The binder covers a patch of an HTH cro/C1-type domain-containing protein from Eubacteriales, made up of a short loop, the helices on either side of it and the end of a helix from later in the chain. The patch mixes aliphatic and long charged side chains with glycines that leave the backbone accessible. The binder is a 121-residue nanobody, numbered sequentially along its chain rather than by an antibody scheme.

Target sequence, possibly one domain of the full protein: MMNYAGLDKELLLERAGEFIVNARKKNGITQEGLLRLIDKGCNLNMDRNTLSLIERGRVATNWLNLMVIQHVLGFSFDDFINFVTNPDS

Starting nanobody: QVQLQESGGGLVQAGGSLRLSCAASGRISSSYEIGWFRQAPGTEREFVAAIFLLGGITYYADSVKGRFTISIDKAKNTVYLQMNSLKPEDTAVYYCAAFDLSDDDSPFDYWGQGTQVTVSS

In silico complex, binder last:
């Protein structure tokens, strides 16, 4: 089983998904709104189920999907890593 | 609710430039996408350019890429369309429109009244 920073895969994915949900909601947009922003801004037609699985922590998405989400939502990767690896903060 | 008012249209010779303004009133937030559309007589309304207020991401119709630039002044709640190297085929009524990404209803539900751009040869 994968271990990173003393955390297992399930917890890492749940924290990553939670961070993305918080970032999307902080910007006041729906999942459909985010999908539109990715499509028009990055020329990537991300499947709605893919975004839902990412946000619920049910999939380890590829680095490209993470990069486009970060690009359109504008969060820092440092904040992302800190949130994901510090579940007690 | 957002209300949109276009301005800056007029008559210009081919090769010239114009800057259109779309002033937004009411509450505007990072969840909005503002776009420009145009319609010439006897044709369907066509997309020109858009900007997402979140992150300032822009995109353009192929027919205007490299000639038109969309931008925003958030302090004035105003979106601009800088139109350079104008051609007679750019002649149309230009409309700005808004899409609220916080809402899954119909896209581009808010429209301005339009401003006429006429490019003479």
């Amino acid at each position: 089983m994968m271990n990173y920073a003393g955390l297992d895969k399930e917890l890492l994915l749940e924290r990553a998904g939670e961070f993305i949900v918080n970032a999307r909601k902080k910007n006041g947009i729906t999942q459909e709104g985010l999908l539109r922003l990715i499509d028009k801004g990055c020329n990537l037609n991300m499947d709605r189920n893919t975004l839902s699985l990412i946000e619920r922590g049910r999939v380890a998405t590829n680095w490209l999907n993470l990069m486009v989400i970060q690009h359109v939502l504008g969060f820092s990767f440092d904040d992302f890593i800190n949130f994901v690896t510090n579940p007690d903060s | 609710q957002v209300q949109l008012q276009e301005s800056g249209g007029g008559l210009v010779q081919a090769g010239g430039s114009l800057r259109l303004s779309c002033a937004a009133s009411g509450r505007i937030s990072s969840s909005y996408e503002i776009g420009w559309f145009r319609q010439a007589p006897g044709t369907e309304r066509e997309f020109v350019a858009a900007i997402f207020l979140l992150g300032g991401i822009t995109y353009y119709a192929d027919s205007v890429k490299g000639r038109f630039t969309i931008s925003i002044d958030k302090a004035k709640n105003t979106v601009y369309l800088q139109m350079n190297s104008l051609k007679p085929e750019d002649t149309a009524v230009y409309y700005c429109a808004a899409f609220d990404l916080s809402d899954d209803d119909s896209p581009f539900d808010y429209w301005g009244q339009g401003t006429q751009v006429t490019v003479s040869s």

All structures and binding changes described here come from computation, and none is a laboratory measurement. In the starting model, binder E33 in CDR1 forms a salt bridge with target R36. CDR2 lies against target N27, L37, K40, G41 and V72, while CDR3 covers target I29, T30, E32, G33 and R36. Each round makes substitutions in the parent, meaning the best design so far, and is compared with it.

Round 1 makes F99L in CDR3, where the phenylalanine packs against target R36. Predicted affinity rises, and the variant becomes the parent. Leucine keeps the same contact, so an aromatic ring appears unnecessary here. The smaller side chain may fit more easily beside the arginine, though the contacts alone do not explain the gain.

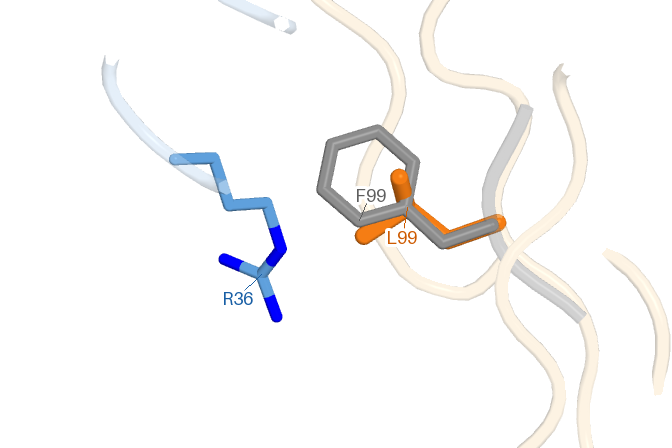
F99L beside target R36, with the old side chain in gray, the new one in orange and the target in blue. Only one of the repeated predictions is pictured each time, with dashes for its possible hydrogen bonds; the description keeps to bonds found in a majority of the models.

Round 2 combines S30G in CDR1 with I57T in CDR2. Binder S30 only grazes target N27, whereas I57 rests on target G41 and V72. The variant is expected to be a much weaker binder and is dropped. No reliable pose emerges. Threonine offers less nonpolar surface and glycine may loosen CDR1, but their effects cannot be separated.

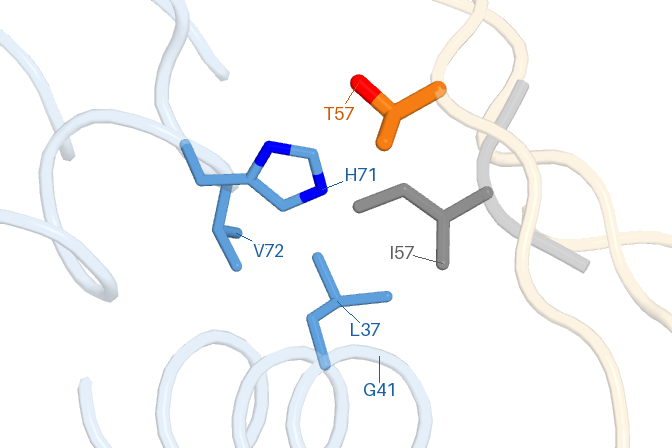
I57T near target L37, G41, H71 and V72.

Round 3 exchanges two CDR2 aromatics through F52Y and Y59F. Binder F52 lies on target R36, L37 and K40, and Y59 packs on K40 while hydrogen bonding to R36. The pair is predicted to be strongly deleterious, with no dependable bound model, and the parent stays. Phenylalanine at 59 cannot make the hydrogen bond, and tyrosine at 52 brings a hydroxyl to a largely nonpolar contact. Either could be responsible.

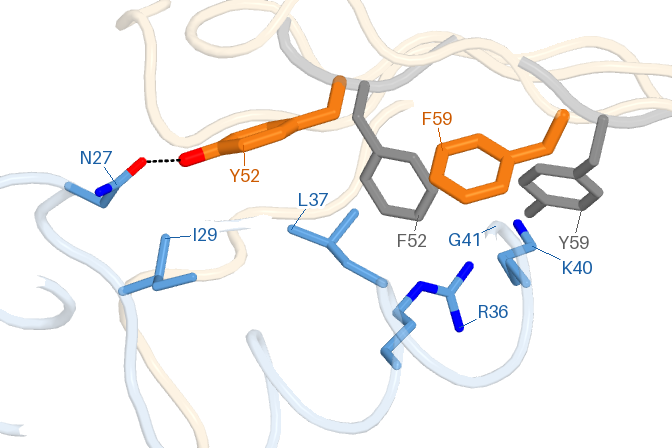
F52Y and Y59F with target N27, I29, R36, L37, K40 and G41.

Round 4 introduces D100N and S106M at two CDR3 positions that make no consistent contact with the target. The variant is predicted to bind better, and both substitutions are carried forward. Binder M106 now packs on target E32, G33 and R36, while N100 stays out of contact. A long, flexible side chain suits the shallow surface that a glycine leaves on a helix. This added packing is a plausible cause, but the charge removed at position 100 may also matter.

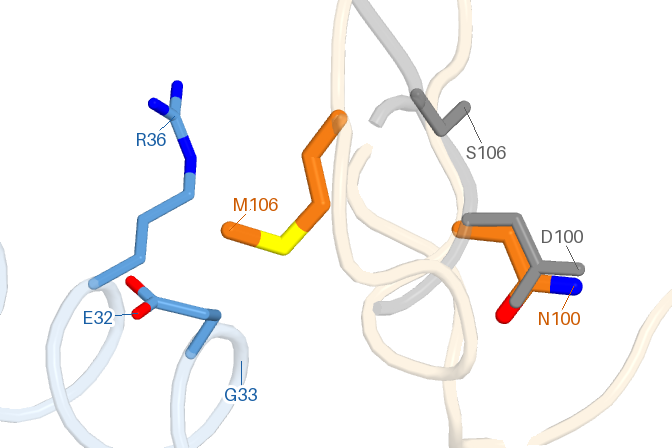
S106M and D100N with target E32, G33 and R36.

Round 5 tests S31E in CDR1, where the serine brushes target N27, G28 and I29. Predicted affinity falls, so serine is retained. Glutamate touches the same residues just as lightly. Elsewhere, binder S30 gains a hydrogen bond to the backbone of target N27, and F52 gains packing on target R36 as L99 loses it. The added charge finds no partner, and the larger side chain may shift the fit.

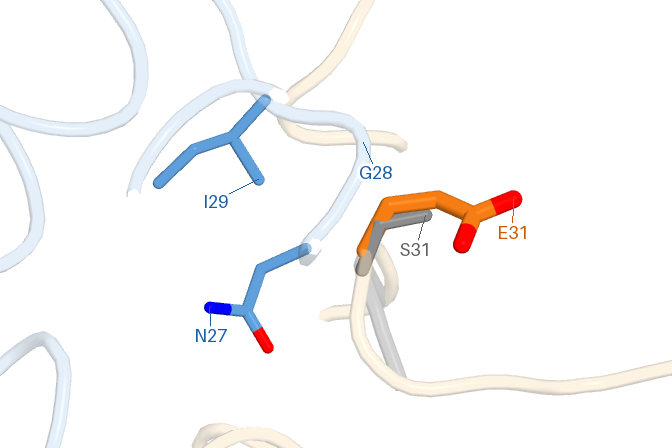
S31E beside target N27, G28 and I29.

Round 6 makes F52L, L101I and S102P together. Binder F52 packs on target L37 and K40, and S102 skims target G28, I29 and T30. Binder L101 packs on target I29, G33 and R36, and its backbone hydrogen bonds with T30. The combination is predicted to diminish binding sharply and is discarded. The model cannot place this variant with confidence. A β-branched residue followed by proline could distort the backbone that meets target T30, although losing the ring at 52 may also contribute.

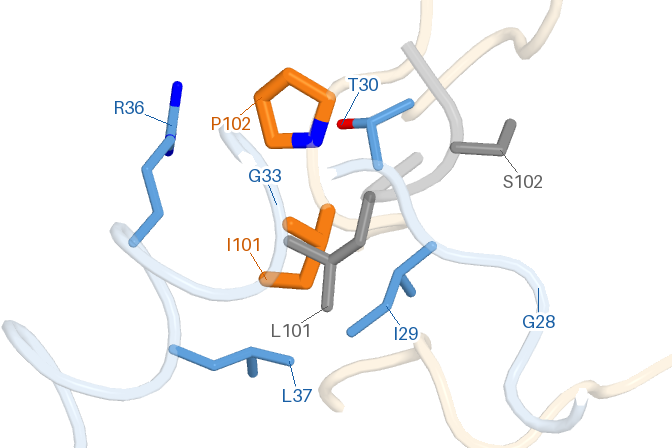
L101I and S102P with target G28, I29, T30, G33, R36 and L37.

Round 7 changes the same leucine alone, with L101R replacing the side chain that lies on target I29, G33 and R36. The variant is predicted to bind far worse, and leucine stays. Again there is no trustworthy pose. Arginine would put a long, positively charged group into a mostly nonpolar site next to target R36, so both crowding and repulsion are likely.

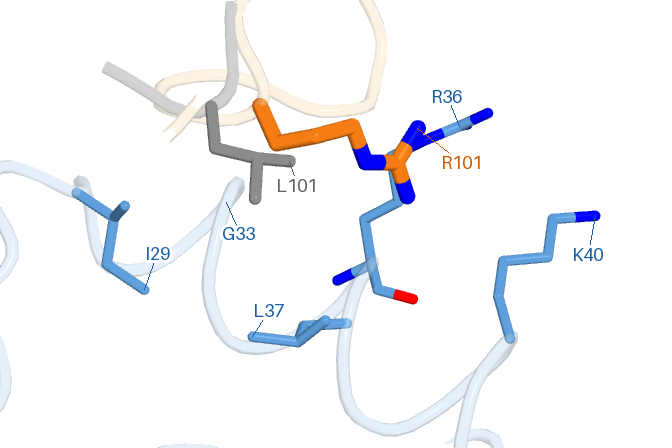
L101R, laid onto the parent's pose, with target I29, G33, R36, L37 and K40.

Round 8 combines S30G, I57V and Y59L. In the parent, S30 is at the edge of target N27, I57 covers target G41 and V72, and Y59 engages target R36 and K40. Predicted affinity falls steeply, no convincing complex forms in the model, and the parent is kept. The CDR2 substitutions shrink two packing side chains and remove the hydroxyl that bonds to target R36. Because S30G is also present, as in round 2, the loss cannot be assigned to CDR2 alone.

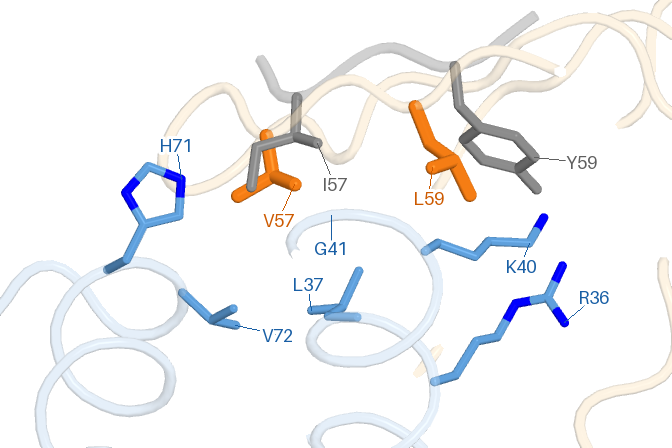
I57V and Y59L with target R36, L37, K40, G41, H71 and V72.

Round 9 makes S102L in CDR3, replacing a serine in slight contact with target G28, I29 and T30. The substitution is predicted to be highly deleterious and is not adopted. With no credible pose to inspect, the cause is uncertain. This stretch of the target presents polar backbone groups, which leucine could cover without offering a hydrogen bond.

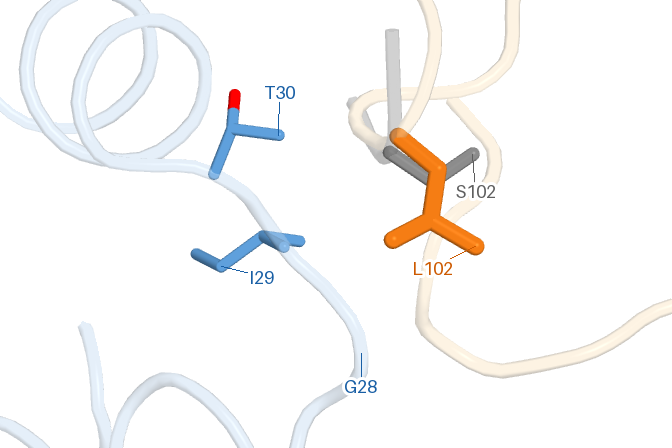
S102L beside target G28, I29 and T30.

Round 10 introduces G55N in CDR2, where the glycine has no stable contact with the target. The variant is expected to be a stronger binder and becomes the parent. Binder N55 hydrogen bonds to the backbone of target V72, and the backbone of binder D103 gains a hydrogen bond to target T30. Carbonyls at the end of a helix often lack partners, and asparagine is well suited to supply one while tolerating turn conformations usually taken by glycine.

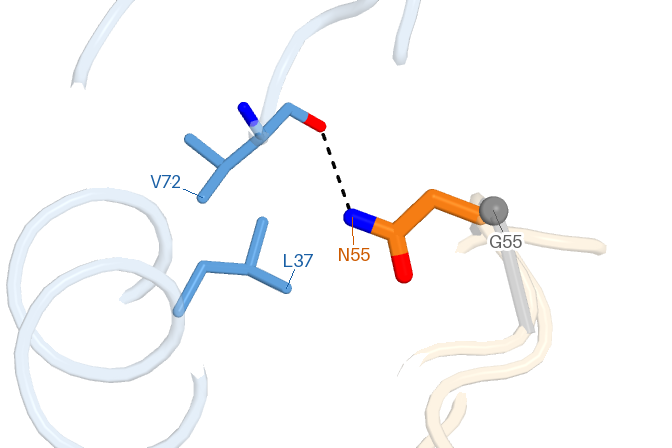
G55N near target L37 and V72.

Round 11 makes I57Q, S102H and M106L. Binder I57 now packs only on target G41, S102 grazes the loop from target G28 to T30, and M106 covers target E32, G33 and R36. The set is predicted to diminish binding, so the parent stands. Binder Q57 and H102 pack on target G41 and G28, respectively, and each hydrogen bonds to that glycine's backbone. However, L106 misses target G33, and N55 loses its bond to target V72. These losses may outweigh the gains, though no single substitution is isolated. Since histidine is accommodated at 102, size alone probably does not explain round 9.

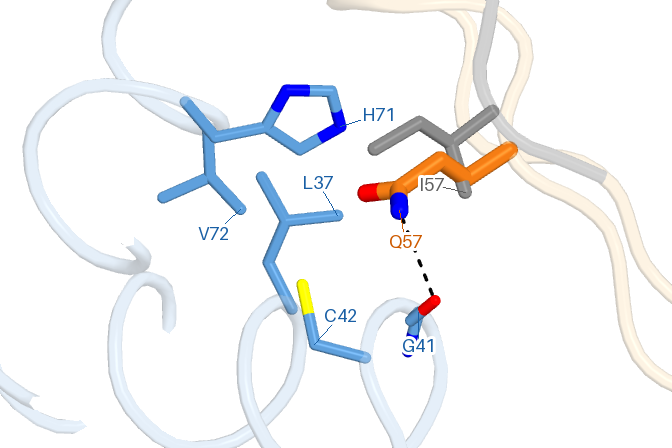
I57Q with target L37, G41, C42, H71 and V72.

Round 12 alters CDR3 with D103G, P107K and F108Y. Binder D103 bonds to target T30 through its backbone, P107 makes no lasting contact, and F108 touches target R36 only lightly. Together they are predicted to boost binding, and all three pass into the new parent. The contacts are unchanged and do not account for the gain. Removing an acid near target E32 or relaxing the loop could help, but both ideas are conjecture.

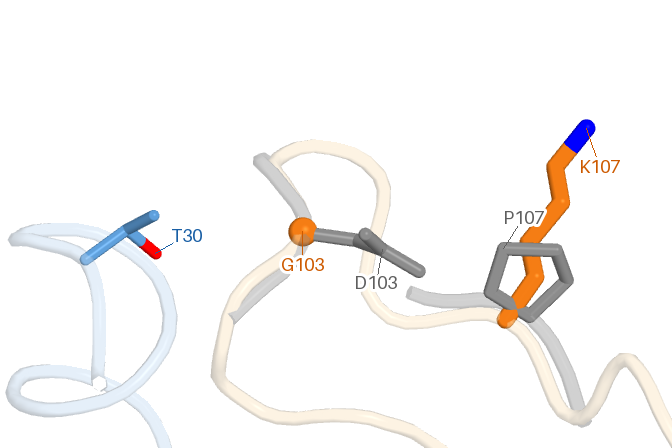
D103G and P107K with target T30.

Round 13 tests F52M, at the CDR2 position that packs on target R36, L37 and K40. The variant is expected to be a weaker binder, and phenylalanine is retained. Methionine reaches the same three residues. A rigid, flat ring probably covers the leucine and the aliphatic stems of the two basic residues better than a flexible chain does.

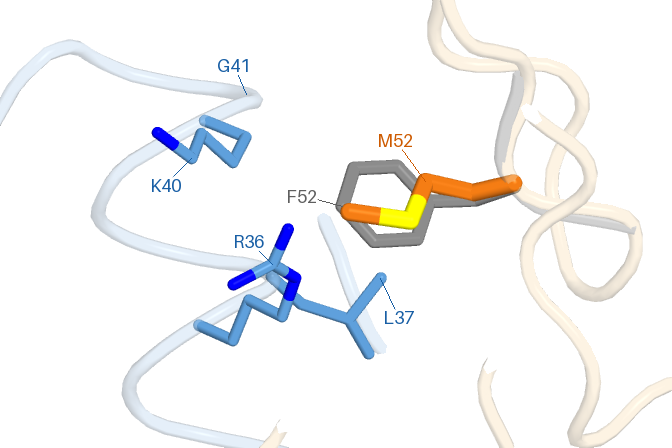
F52M against target R36, L37, K40 and G41.

Round 14 pairs S31G with L54D. Binder S31 is in marginal contact with target N27, G28 and I29, while L54 in CDR2 packs on N27. Predicted affinity falls by a wide margin, and neither substitution is kept. Binder G31 retains the faint contacts and I57 regains target V72, but D54 scarcely reaches target N27. Trading nonpolar packing for an unpaired charge is a likely cost, to which greater flexibility in CDR1 may add.

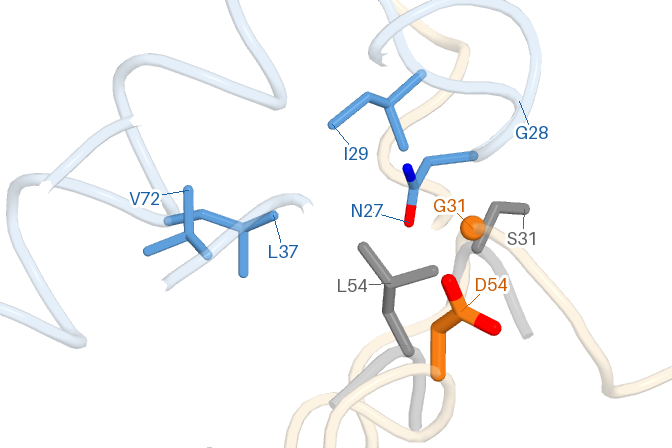
S31G and L54D with target N27, G28, I29, L37 and V72.

Round 15 makes N55G, restoring the original residue where asparagine bonds to the backbone of target V72. The reversion is predicted to be deleterious, so asparagine remains. Glycine makes no steady contact, and renewed packing of binder I57 on target V72 apparently does not compensate. With round 10, this supports a role for the hydrogen bond in two different backgrounds.

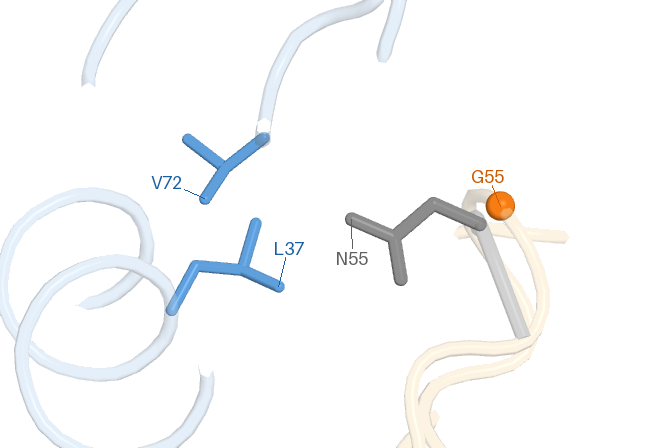
N55G near target L37 and V72.

Round 16 introduces S31H, replacing the serine that brushes target N27, G28 and I29. The variant is predicted to bind worse and is set aside. Histidine makes the same slight contacts, which leave the decline unexplained. As with glutamate, a larger side chain gains no hold on this loop.

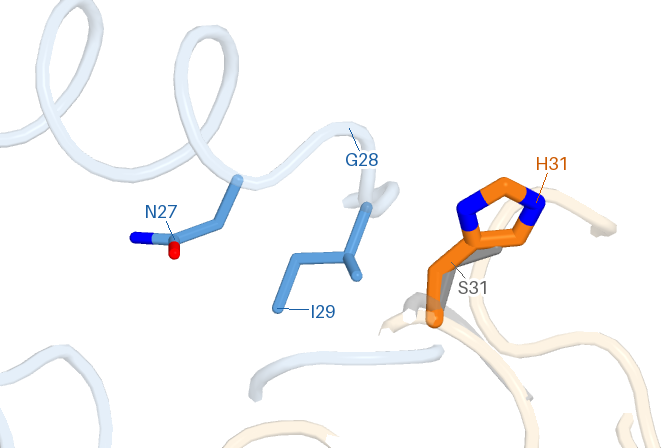
S31H beside target N27, G28 and I29.

The best design is the product of round 12, carrying G55N, F99L, D100N, D103G, S106M, P107K and F108Y. It is predicted to bind far better than the starting nanobody, and its interface is modelled with confidence.

Final nanobody: QVQLQESGGGLVQAGGSLRLSCAASGRISSSYEIGWFRQAPGTEREFVAAIFLLNGITYYADSVKGRFTISIDKAKNTVYLQMNSLKPEDTAVYYCAALNLSGDDMKYDYWGQGTQVTVSS

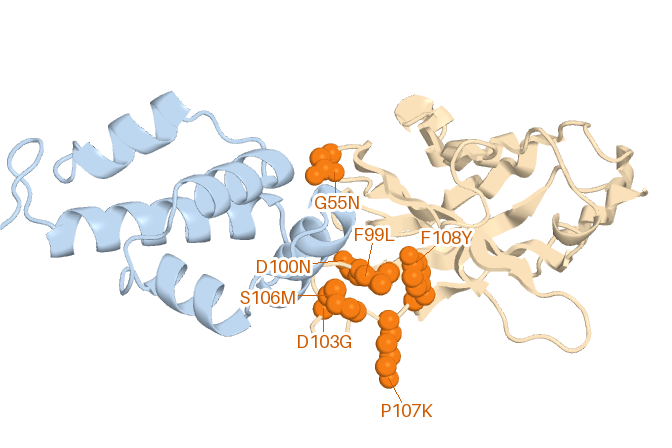
The final complex, with the target in pale blue, the binder in pale orange and side chains that differ from the start as orange spheres.

The predictions favor a binder that surrounds target R36, with E33 supplying a salt bridge, Y59 a hydrogen bond, and F52, L99, L101 and M106 nonpolar packing. Phenylalanine is preferred to methionine at binder position 52, over target L37 and K40, and leucine to phenylalanine at 99. Leucine at 101 covers target I29, G33, R36 and L37, while the backbone at 101 and 103 bonds to target T30. At the other edge, asparagine at 55 is favored for its bond to the backbone of target V72. Binder L54, I57, Y59 and M106 are worth keeping, although the evidence comes only from combined substitutions, and E33 is never varied.

The predictions most clearly disfavor arginine at binder position 101 and leucine at 102. They also argue against glutamate or histidine at 31 and, less certainly, an acid at 54. Small serines remain the preferred residues beside the target's short loop, and new hydrogen bonds appear most useful when they leave the existing contacts around target G33 and V72 well satisfied.